# Nanobody variants at the surface of PemK

The target is the growth inhibitor PemK from Alphaproteobacteria.

Target sequence: MSLPTPEPGLVIPYAYLWRHEHRKGQEEGRKVRPSVIVLSVQSPKGGAPRVTVAPITHTPPAKDGEAVELPPRVKQALGLDDDRSWIVLDEVNQFAWPGYDIRPVPGSKDRFAYGFIPPKLYDTVISRILELAAARRVTEILRD

Starting nanobody, numbered sequentially rather than by an antibody scheme: EVQLVESGGGLVQAGGSLRLSCVASGIFIREVIMAWYRQPPGNERDWVATIHNSITKYADSVKGRFTVSRDNAKNTLYLQMNSLEPEDTATYYCWDQFNKIWGQGTLVTVSS

The predicted pose of the binder on its target:
């Protein structure tokens, strides 16, 4: 089984490195979590795409504008748990695909993706990231 | 290497219009978040507009007067500026959020 093509809206299991962990000098994420590919950028000359991912967490955002809640039906379609979850958008990890931090979906040897968030939800995510970026409120952590 | 080159600036009377262009090379602009910023003389750079896919956002000071757009086939970002005011006088920059690259800037001067 090969790794998936990294496309915007794809949800992958990823050892995400939080901004607060990075500030403490950590180089590796402590926990694998579902993460949404926000951008996948090809070079015109070819080569591996560079990917930007936003983490999914059960921790409600401190401020409403910093995250987008996953609707329960989307979580069910992706095979995620029943707990409330948010896509955190004021920080991202960026890396050359596939990097070293993608993991198999729990309980699978061969699957490396949960699936896609719906296009309408992806548009909501993008709209929010554009607002946060304009306000200079998105922290980008390079993983490579 | 990613490069951004702005053009279309100049001197225009208040109430007039200009269209700025930003030609990108080394990246496909359809895949990244692109923005326009402006720097009034003696001031910090201010955000003007952002675009990704069909989604656009504008600073309150330019809503209804400015339109950001792109032509993916020409790999070009545009800023259409209408109903220009003297307060719009600035050097305008395009910005690639993903690669953290600025263009060289194009000067817009709006006279009374």
């Amino acid at each position: 089984m090969s790794l998936p093509t990294p496309e915007p809206g794809l949800v992958i299991p990823y050892a995400y490195l939080w901004r607060h962990e990075h500030r403490k000098g950590q180089e590796e994420g402590r926990k694998v979590r579902p993460s949404v590919i926000v951008l996948s950028v090809q070079s015109p000359k070819g080569g591996a795409p560079r990917v930007t991912v936003a983490p999914i967490t059960h921790t409600p955002p401190a401020k409403d504008g910093e995250a987008v809640e996953l609707p329960p039906r989307v979580k069910q379609a992706l095979g995620l748990d029943d707990d409330r979850s948010w896509i955190v958008l004021d920080e991202v990890n960026q890396f050359a695909w596939p990097g070293y931090d993608i993991r198999p979906v729990p309980g699978s040897k061969d699957r490396f993706a949960y699936g896609f968030i719906p296009p309408k939800l992806y548009d909501t995510v993008i709209s929010r990231i554009l607002e946060l970026a304009a306000a200079r409120r998105v922290t980008e952590i390079l993983r490579d | 290497e990613v490069q951004l080159v702005e053009s279309g600036g100049g001197l225009v009377q208040a109430g007039g219009s200009l269209r700025l262009s930003c030609v990108a090379s080394g990246i496909f602009i359809r895949e990244v978040i692109m923005a326009w910023y402006r720097q009034p003389p003696g001031n910090e750079r201010d955000w003007v507009a952002t675009i990704h896919n069909s989604i656009t956002k504008y600073a309150d000071s330019v809503k209804g007067r400015f339109t950001v757009s792109r032509d993916n086939a020409k790999n070009t970002l545009y800023l259409q500026m209408n109903s220009l005011e003297p307060e719009d006088t600035a050097t305008y920059y395009c910005w690639d959020q993903f690669n953290k690259i600025w263009g060289q800037g194009t000067l817009v001067t709006v006279s009374s």

All structures and binding outcomes here are computed predictions, untested by experiment.

## CDR1 and CDR3 around target Val41

The first change is p.Gly26Ile, which is predicted to hurt binding severely. In the parent, the best design so far, Gly26 of the binder's CDR1 only grazes target Pro44. With isoleucine there, the nanobody cannot be placed reliably on the target. So slight a contact does not explain the loss, although a β-branched residue may restrict a backbone that glycine leaves flexible. Gly26 stays.

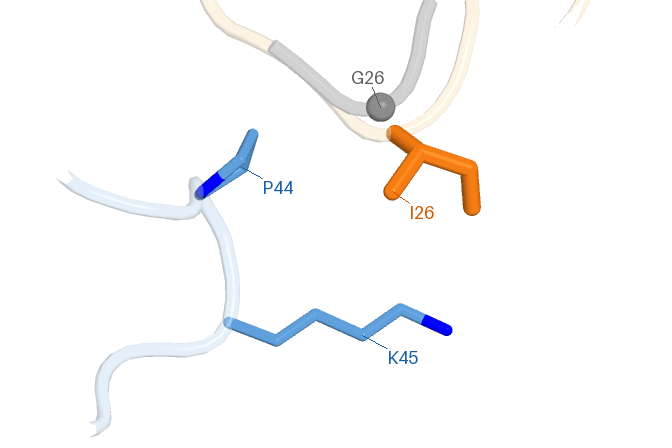
The p.Gly26Ile change near target Pro44 and Lys45, with the old residue in gray, the new one in orange and target residues in blue. Only one of the repeated predictions is pictured each time, with dashes for its possible hydrogen bonds; the text follows the consensus of the predictions, so the two can differ.

Carrying p.Val32Tyr and p.Phe98Ser, the binder is expected to attach far less firmly. In the parent, Val32 of CDR1 and Phe98 of CDR3 both rest against target Val41, and the phenyl ring also meets target Arg50 and Gln94. The variant has no well-defined binding mode. Tyrosine may crowd Val41 while serine removes nonpolar cover, but the pair does not separate these effects. Neither change is kept.

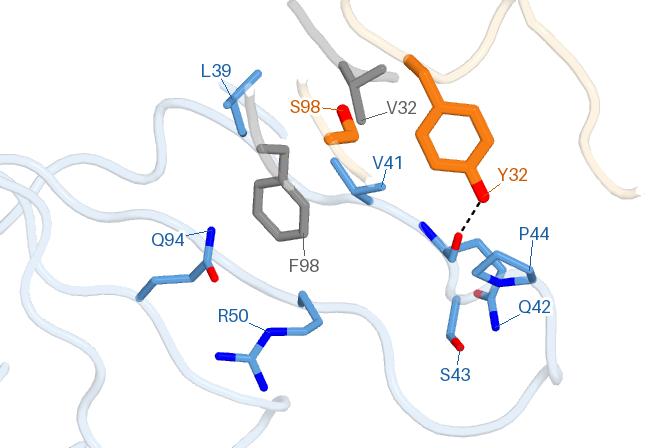
The p.Val32Tyr and p.Phe98Ser changes, with target residues including Val41, Arg50 and Gln94.

One would expect the variant with p.Phe98Ser alone to bind much more weakly than the parent. Even with binder Val32 intact, no dependable complex emerges, so losing the ring is damaging enough by itself. A small, polar serine probably cannot fill the space among target Val41, Arg50 and Gln94. The effect of p.Val32Tyr remains unknown, and the starting design is still the parent.

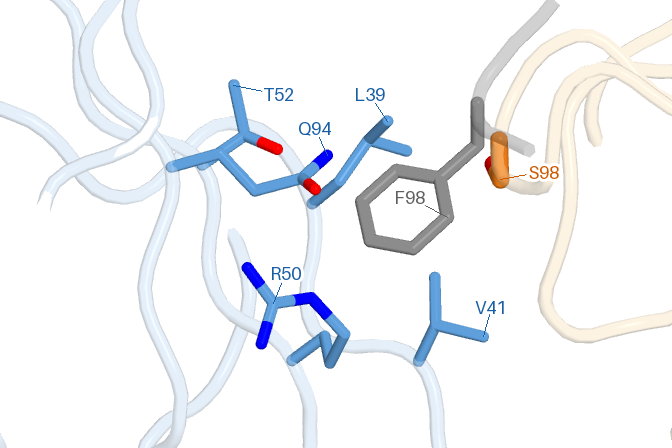
The p.Phe98Ser change among target Leu39, Val41, Arg50, Thr52 and Gln94.

## CDR2 and the other binding loops

Consider p.His52Tyr, which improves predicted binding. His52 in the binder's CDR2 lies against a hydrophobic patch formed by target Leu39, Ile126 and Leu130. Tyrosine keeps these contacts and reaches target Tyr122, adding both packing and a hydrogen bond. Its larger ring plausibly suits the nonpolar patch while delivering a hydroxyl to a polar partner. Elsewhere, the backbone of binder Arg45 gains a hydrogen bond to target Arg136, and binder Ile55 loses contact with target Ile126. This variant becomes the parent.

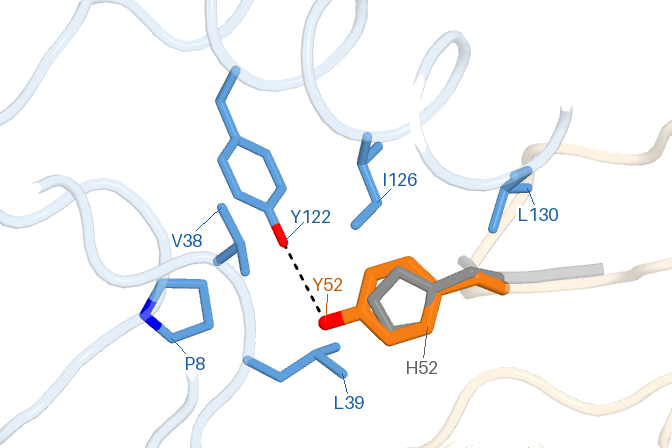
The p.His52Tyr change, with target residues including Leu39, Tyr122, Ile126 and Leu130.

For p.Ile55Val with p.Phe98Leu, the computed call is greatly weakened binding. In the parent, Ile55 of CDR2 lies along target Asp123, Ser127 and Leu130 on a helix, while binder Phe98 covers target Val41, Arg50 and Gln94. Both replacements are hydrophobic but smaller, and the variant's position on the target becomes uncertain. Size and shape may therefore matter at one or both sites. The pair is discarded.

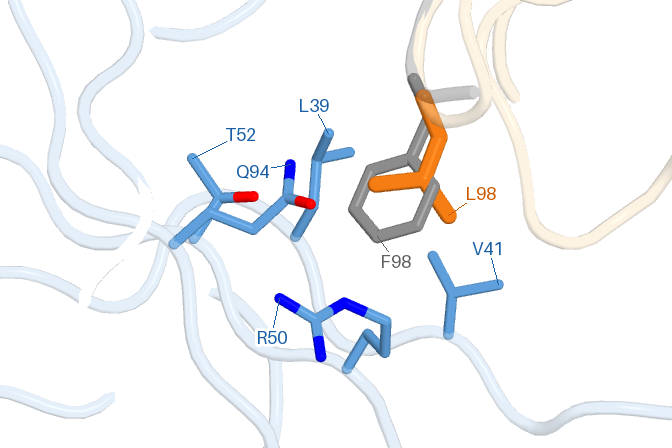
The p.Phe98Leu change among target Leu39, Val41, Arg50, Thr52 and Gln94.

Next come p.Ile27Ser and p.Lys100Arg, which together are predicted to hurt binding badly. Binder Ile27 in CDR1 only brushes target Pro44, whereas Lys100 in CDR3 forms a salt bridge with target Glu140. The variant yields no trustworthy placement. Because arginine preserves the charge and the Ile27 contact is marginal, the contacts offer no clear explanation. The parent is retained.

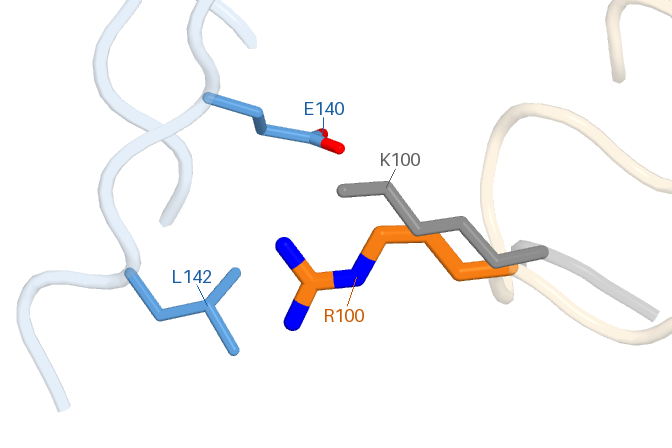
The p.Lys100Arg change beside target Glu140 and Leu142.

With p.Gly26Tyr and p.Phe28Tyr in CDR1, the binder is expected to attach less firmly. Tyr26 now leans on target Lys45, where glycine merely skimmed target Pro44. Tyr28 meets target Gln42 and Pro44, as phenylalanine did. Added contact thus brings no net benefit, and the source of the penalty is not apparent. Neither change is carried forward.

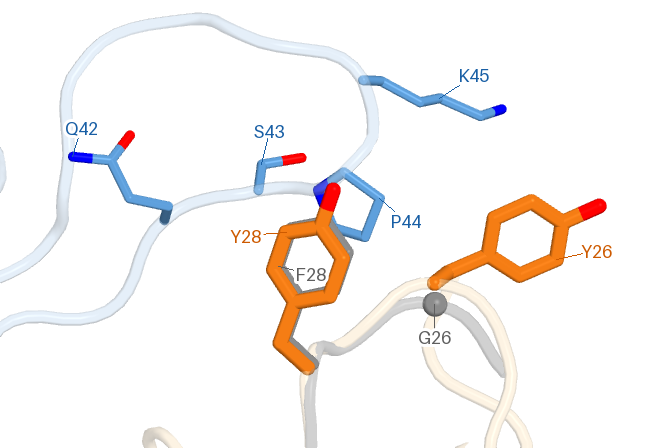
The p.Gly26Tyr and p.Phe28Tyr changes along target Gln42, Ser43, Pro44 and Lys45.

One would expect the p.Tyr52Ser variant to bind far more weakly than the parent. Binder Tyr52 spans target Leu39, Tyr122, Ile126 and Leu130 and hydrogen-bonds to Tyr122. With serine, the complex has no settled arrangement. Serine also bears a hydroxyl, but is presumably too short to reach Tyr122 or cover the patch. The order of tyrosine, histidine and serine suggests that ring surface and reach matter here. Tyr52 stays.

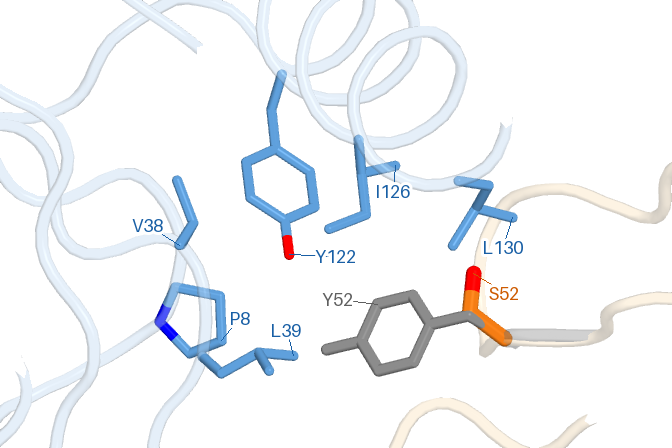
The p.Tyr52Ser variant laid onto the parent's pose, with target residues including Leu39, Tyr122, Ile126 and Leu130.

## The backbone contact at target Gln42

For p.Glu31Val with p.Lys100Tyr, the prediction is much weaker binding. Binder Glu31 in CDR1 sits against target Val41 and Gln42 and hydrogen-bonds to the Gln42 backbone, while binder Lys100 pairs with target Glu140. No reliable complex is found for the variant. Valine has no polar side-chain group and tyrosine no positive charge, so either loss could contribute. Both changes are dropped.

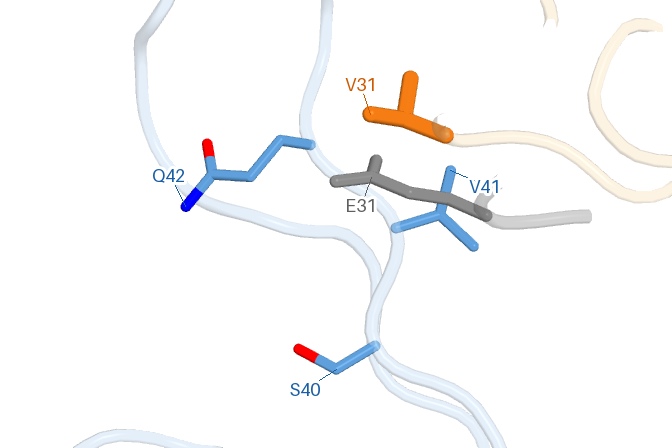
The p.Glu31Val change beside target Ser40, Val41 and Gln42.

Consider p.Glu31Asp with p.Gln97Glu, a pair that improves modelled binding. The shorter Asp31 keeps the contact with target Val41 and the hydrogen bond to the Gln42 backbone, though it no longer packs against Gln42. In CDR3, Glu97 touches target Ala133 just as glutamine did. Binder Ile27 now rests on target Val41, and the bond from binder Arg45 to target Arg136 disappears. A shorter acid may let CDR1 settle closer, although this variant does not isolate either change. Both enter the new parent.

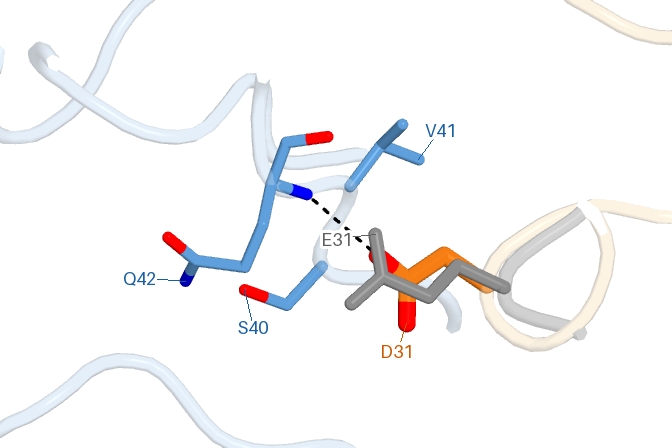
The p.Glu31Asp change beside target Ser40, Val41 and Gln42.

The next change, p.Asp31Ser, is predicted to hurt binding. Serine gives up the packing on target Val41 and the hydrogen bond to Gln42, making only glancing contacts from target Leu39 to Gln42. A new contact between binder Phe28 and target Ser43 does not compensate. Since both aspartate and glutamate support the backbone bond, a carboxylate appears to serve better here than a short hydroxyl group. Asp31 is retained.

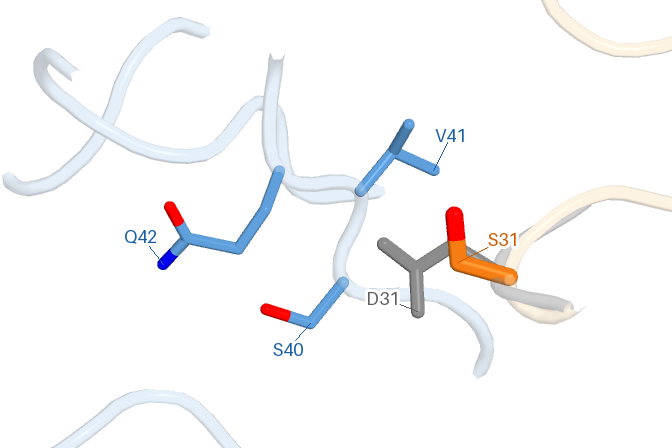
The p.Asp31Ser change beside target Ser40, Val41 and Gln42.

## Along the target helix

Carrying p.Ile33Tyr and p.Lys57Leu, the binder is expected to hold the target far less firmly. Tyr33 in CDR1 keeps isoleucine's contacts with target Leu39 and Leu130 and adds Ala133. Leu57 in CDR2 still meets target Leu130 and Glu131, but lacks lysine's hydrogen bond to Ser127 and salt bridge with Glu131. Binder Tyr52 also loses target Leu130, and binder Glu97 loses target Ala133. The bulky tyrosine may displace its neighbors, compounding the loss of polar bonds. Neither change is kept.

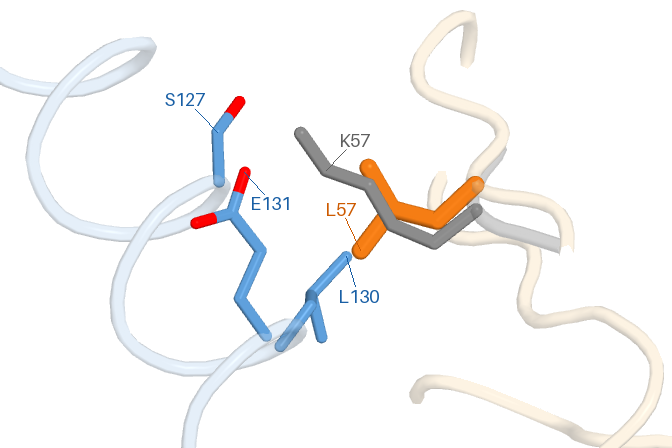
The p.Lys57Leu change facing target Ser127, Leu130 and Glu131.

One would expect the p.Lys57Gly variant to bind more weakly than the parent. Glycine makes no lasting contact, so the hydrogen bond to target Ser127, the salt bridge with Glu131 and the packing against Leu130 all vanish. Binder Ile55 regains target Ile126 without offsetting the loss. Lysine probably suits this site because its aliphatic stem covers the helix while its charged tip reaches polar partners. Lys57 stays.

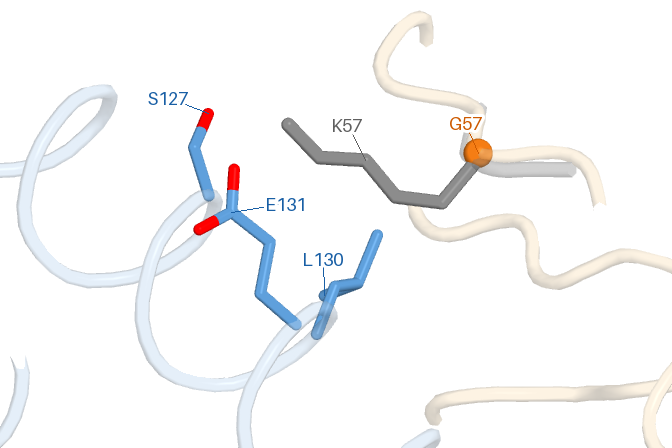
The p.Lys57Gly change facing target Ser127, Leu130 and Glu131.

Consider p.Gly26Leu combined with p.Lys57Gly, which worsens predicted binding. Binder Leu26 only skims target Pro44 and Lys45, and Gly57 again forfeits lysine's helix contacts. The outcome resembles that of p.Lys57Gly alone, so leucine shows neither a rescue nor a clear added cost. Glycine at position 26 is evidently not essential for a defined complex. The parent is unchanged.

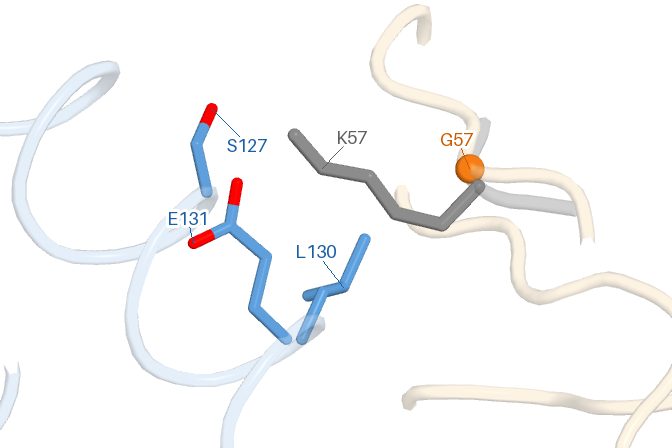
The p.Lys57Gly change of this paired variant, with target Ser127, Leu130 and Glu131.

For p.Glu97Gln with p.Asn99Asp, the computed call is essentially unchanged binding. Binder residue 97 touches target Ala133 as either acid or amide, and residue 99, also in CDR3, makes no persistent contact in either form. Unless the two changes offset each other, this reversal suggests that the earlier gain owes more to Asp31 than to Glu97. The parent is kept.

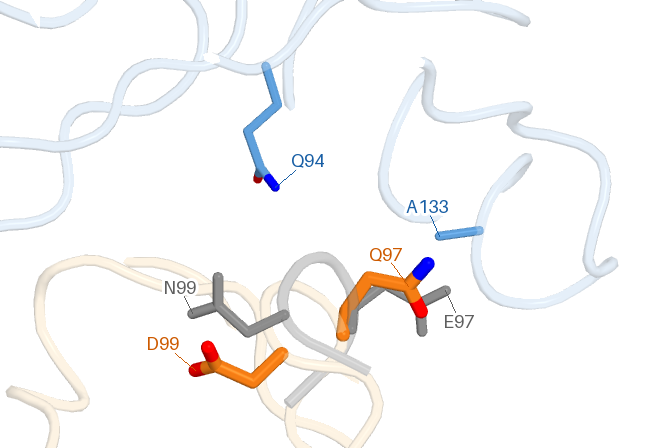
The p.Glu97Gln and p.Asn99Asp changes, with target Gln94 and Ala133.

## The whole interface

The best design carries p.Glu31Asp, p.His52Tyr and p.Gln97Glu. It is predicted to bind far better than the starting nanobody, with a confidently modelled interface.

Final sequence: EVQLVESGGGLVQAGGSLRLSCVASGIFIRDVIMAWYRQPPGNERDWVATIYNSITKYADSVKGRFTVSRDNAKNTLYLQMNSLEPEDTATYYCWDEFNKIWGQGTLVTVSS

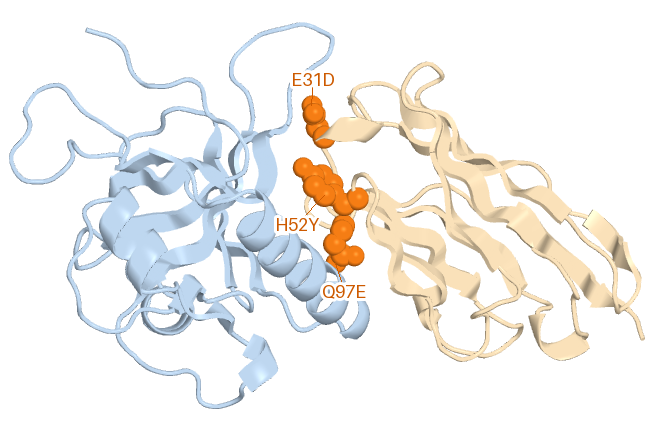
The final complex, with the target in pale blue, the binder in pale orange and the side chains that differ from the start as orange spheres.

The predictions favor a binder that covers the target's nonpolar surface at Leu39, Val41, Ile126 and Leu130 and makes polar bonds around it. At binder position 52, they favor tyrosine, which combines a broad ring with a hydrogen bond to target Tyr122. Position 98 does best with phenylalanine, which in the final model lies against target Leu39 and Thr52. Position 31 suits an acid, probably aspartate, that bonds to the target's Gln42 backbone, and position 57 suits lysine, which reaches target Ser127 and Glu131. Hydrophobic binder residues at 27, 28, 32, 33 and 55 supply further packing, although none is tested alone. In the framework, Tyr37 and Trp47 engage target Arg136 and Ala134, respectively.

The predictions disfavor serine at binder positions 31, 52 and 98, glycine at 57 and isoleucine at 26. Extra bulk at 32 or 33, a smaller residue at 55 and replacement of Lys100 also warrant caution, though that evidence comes only from paired changes.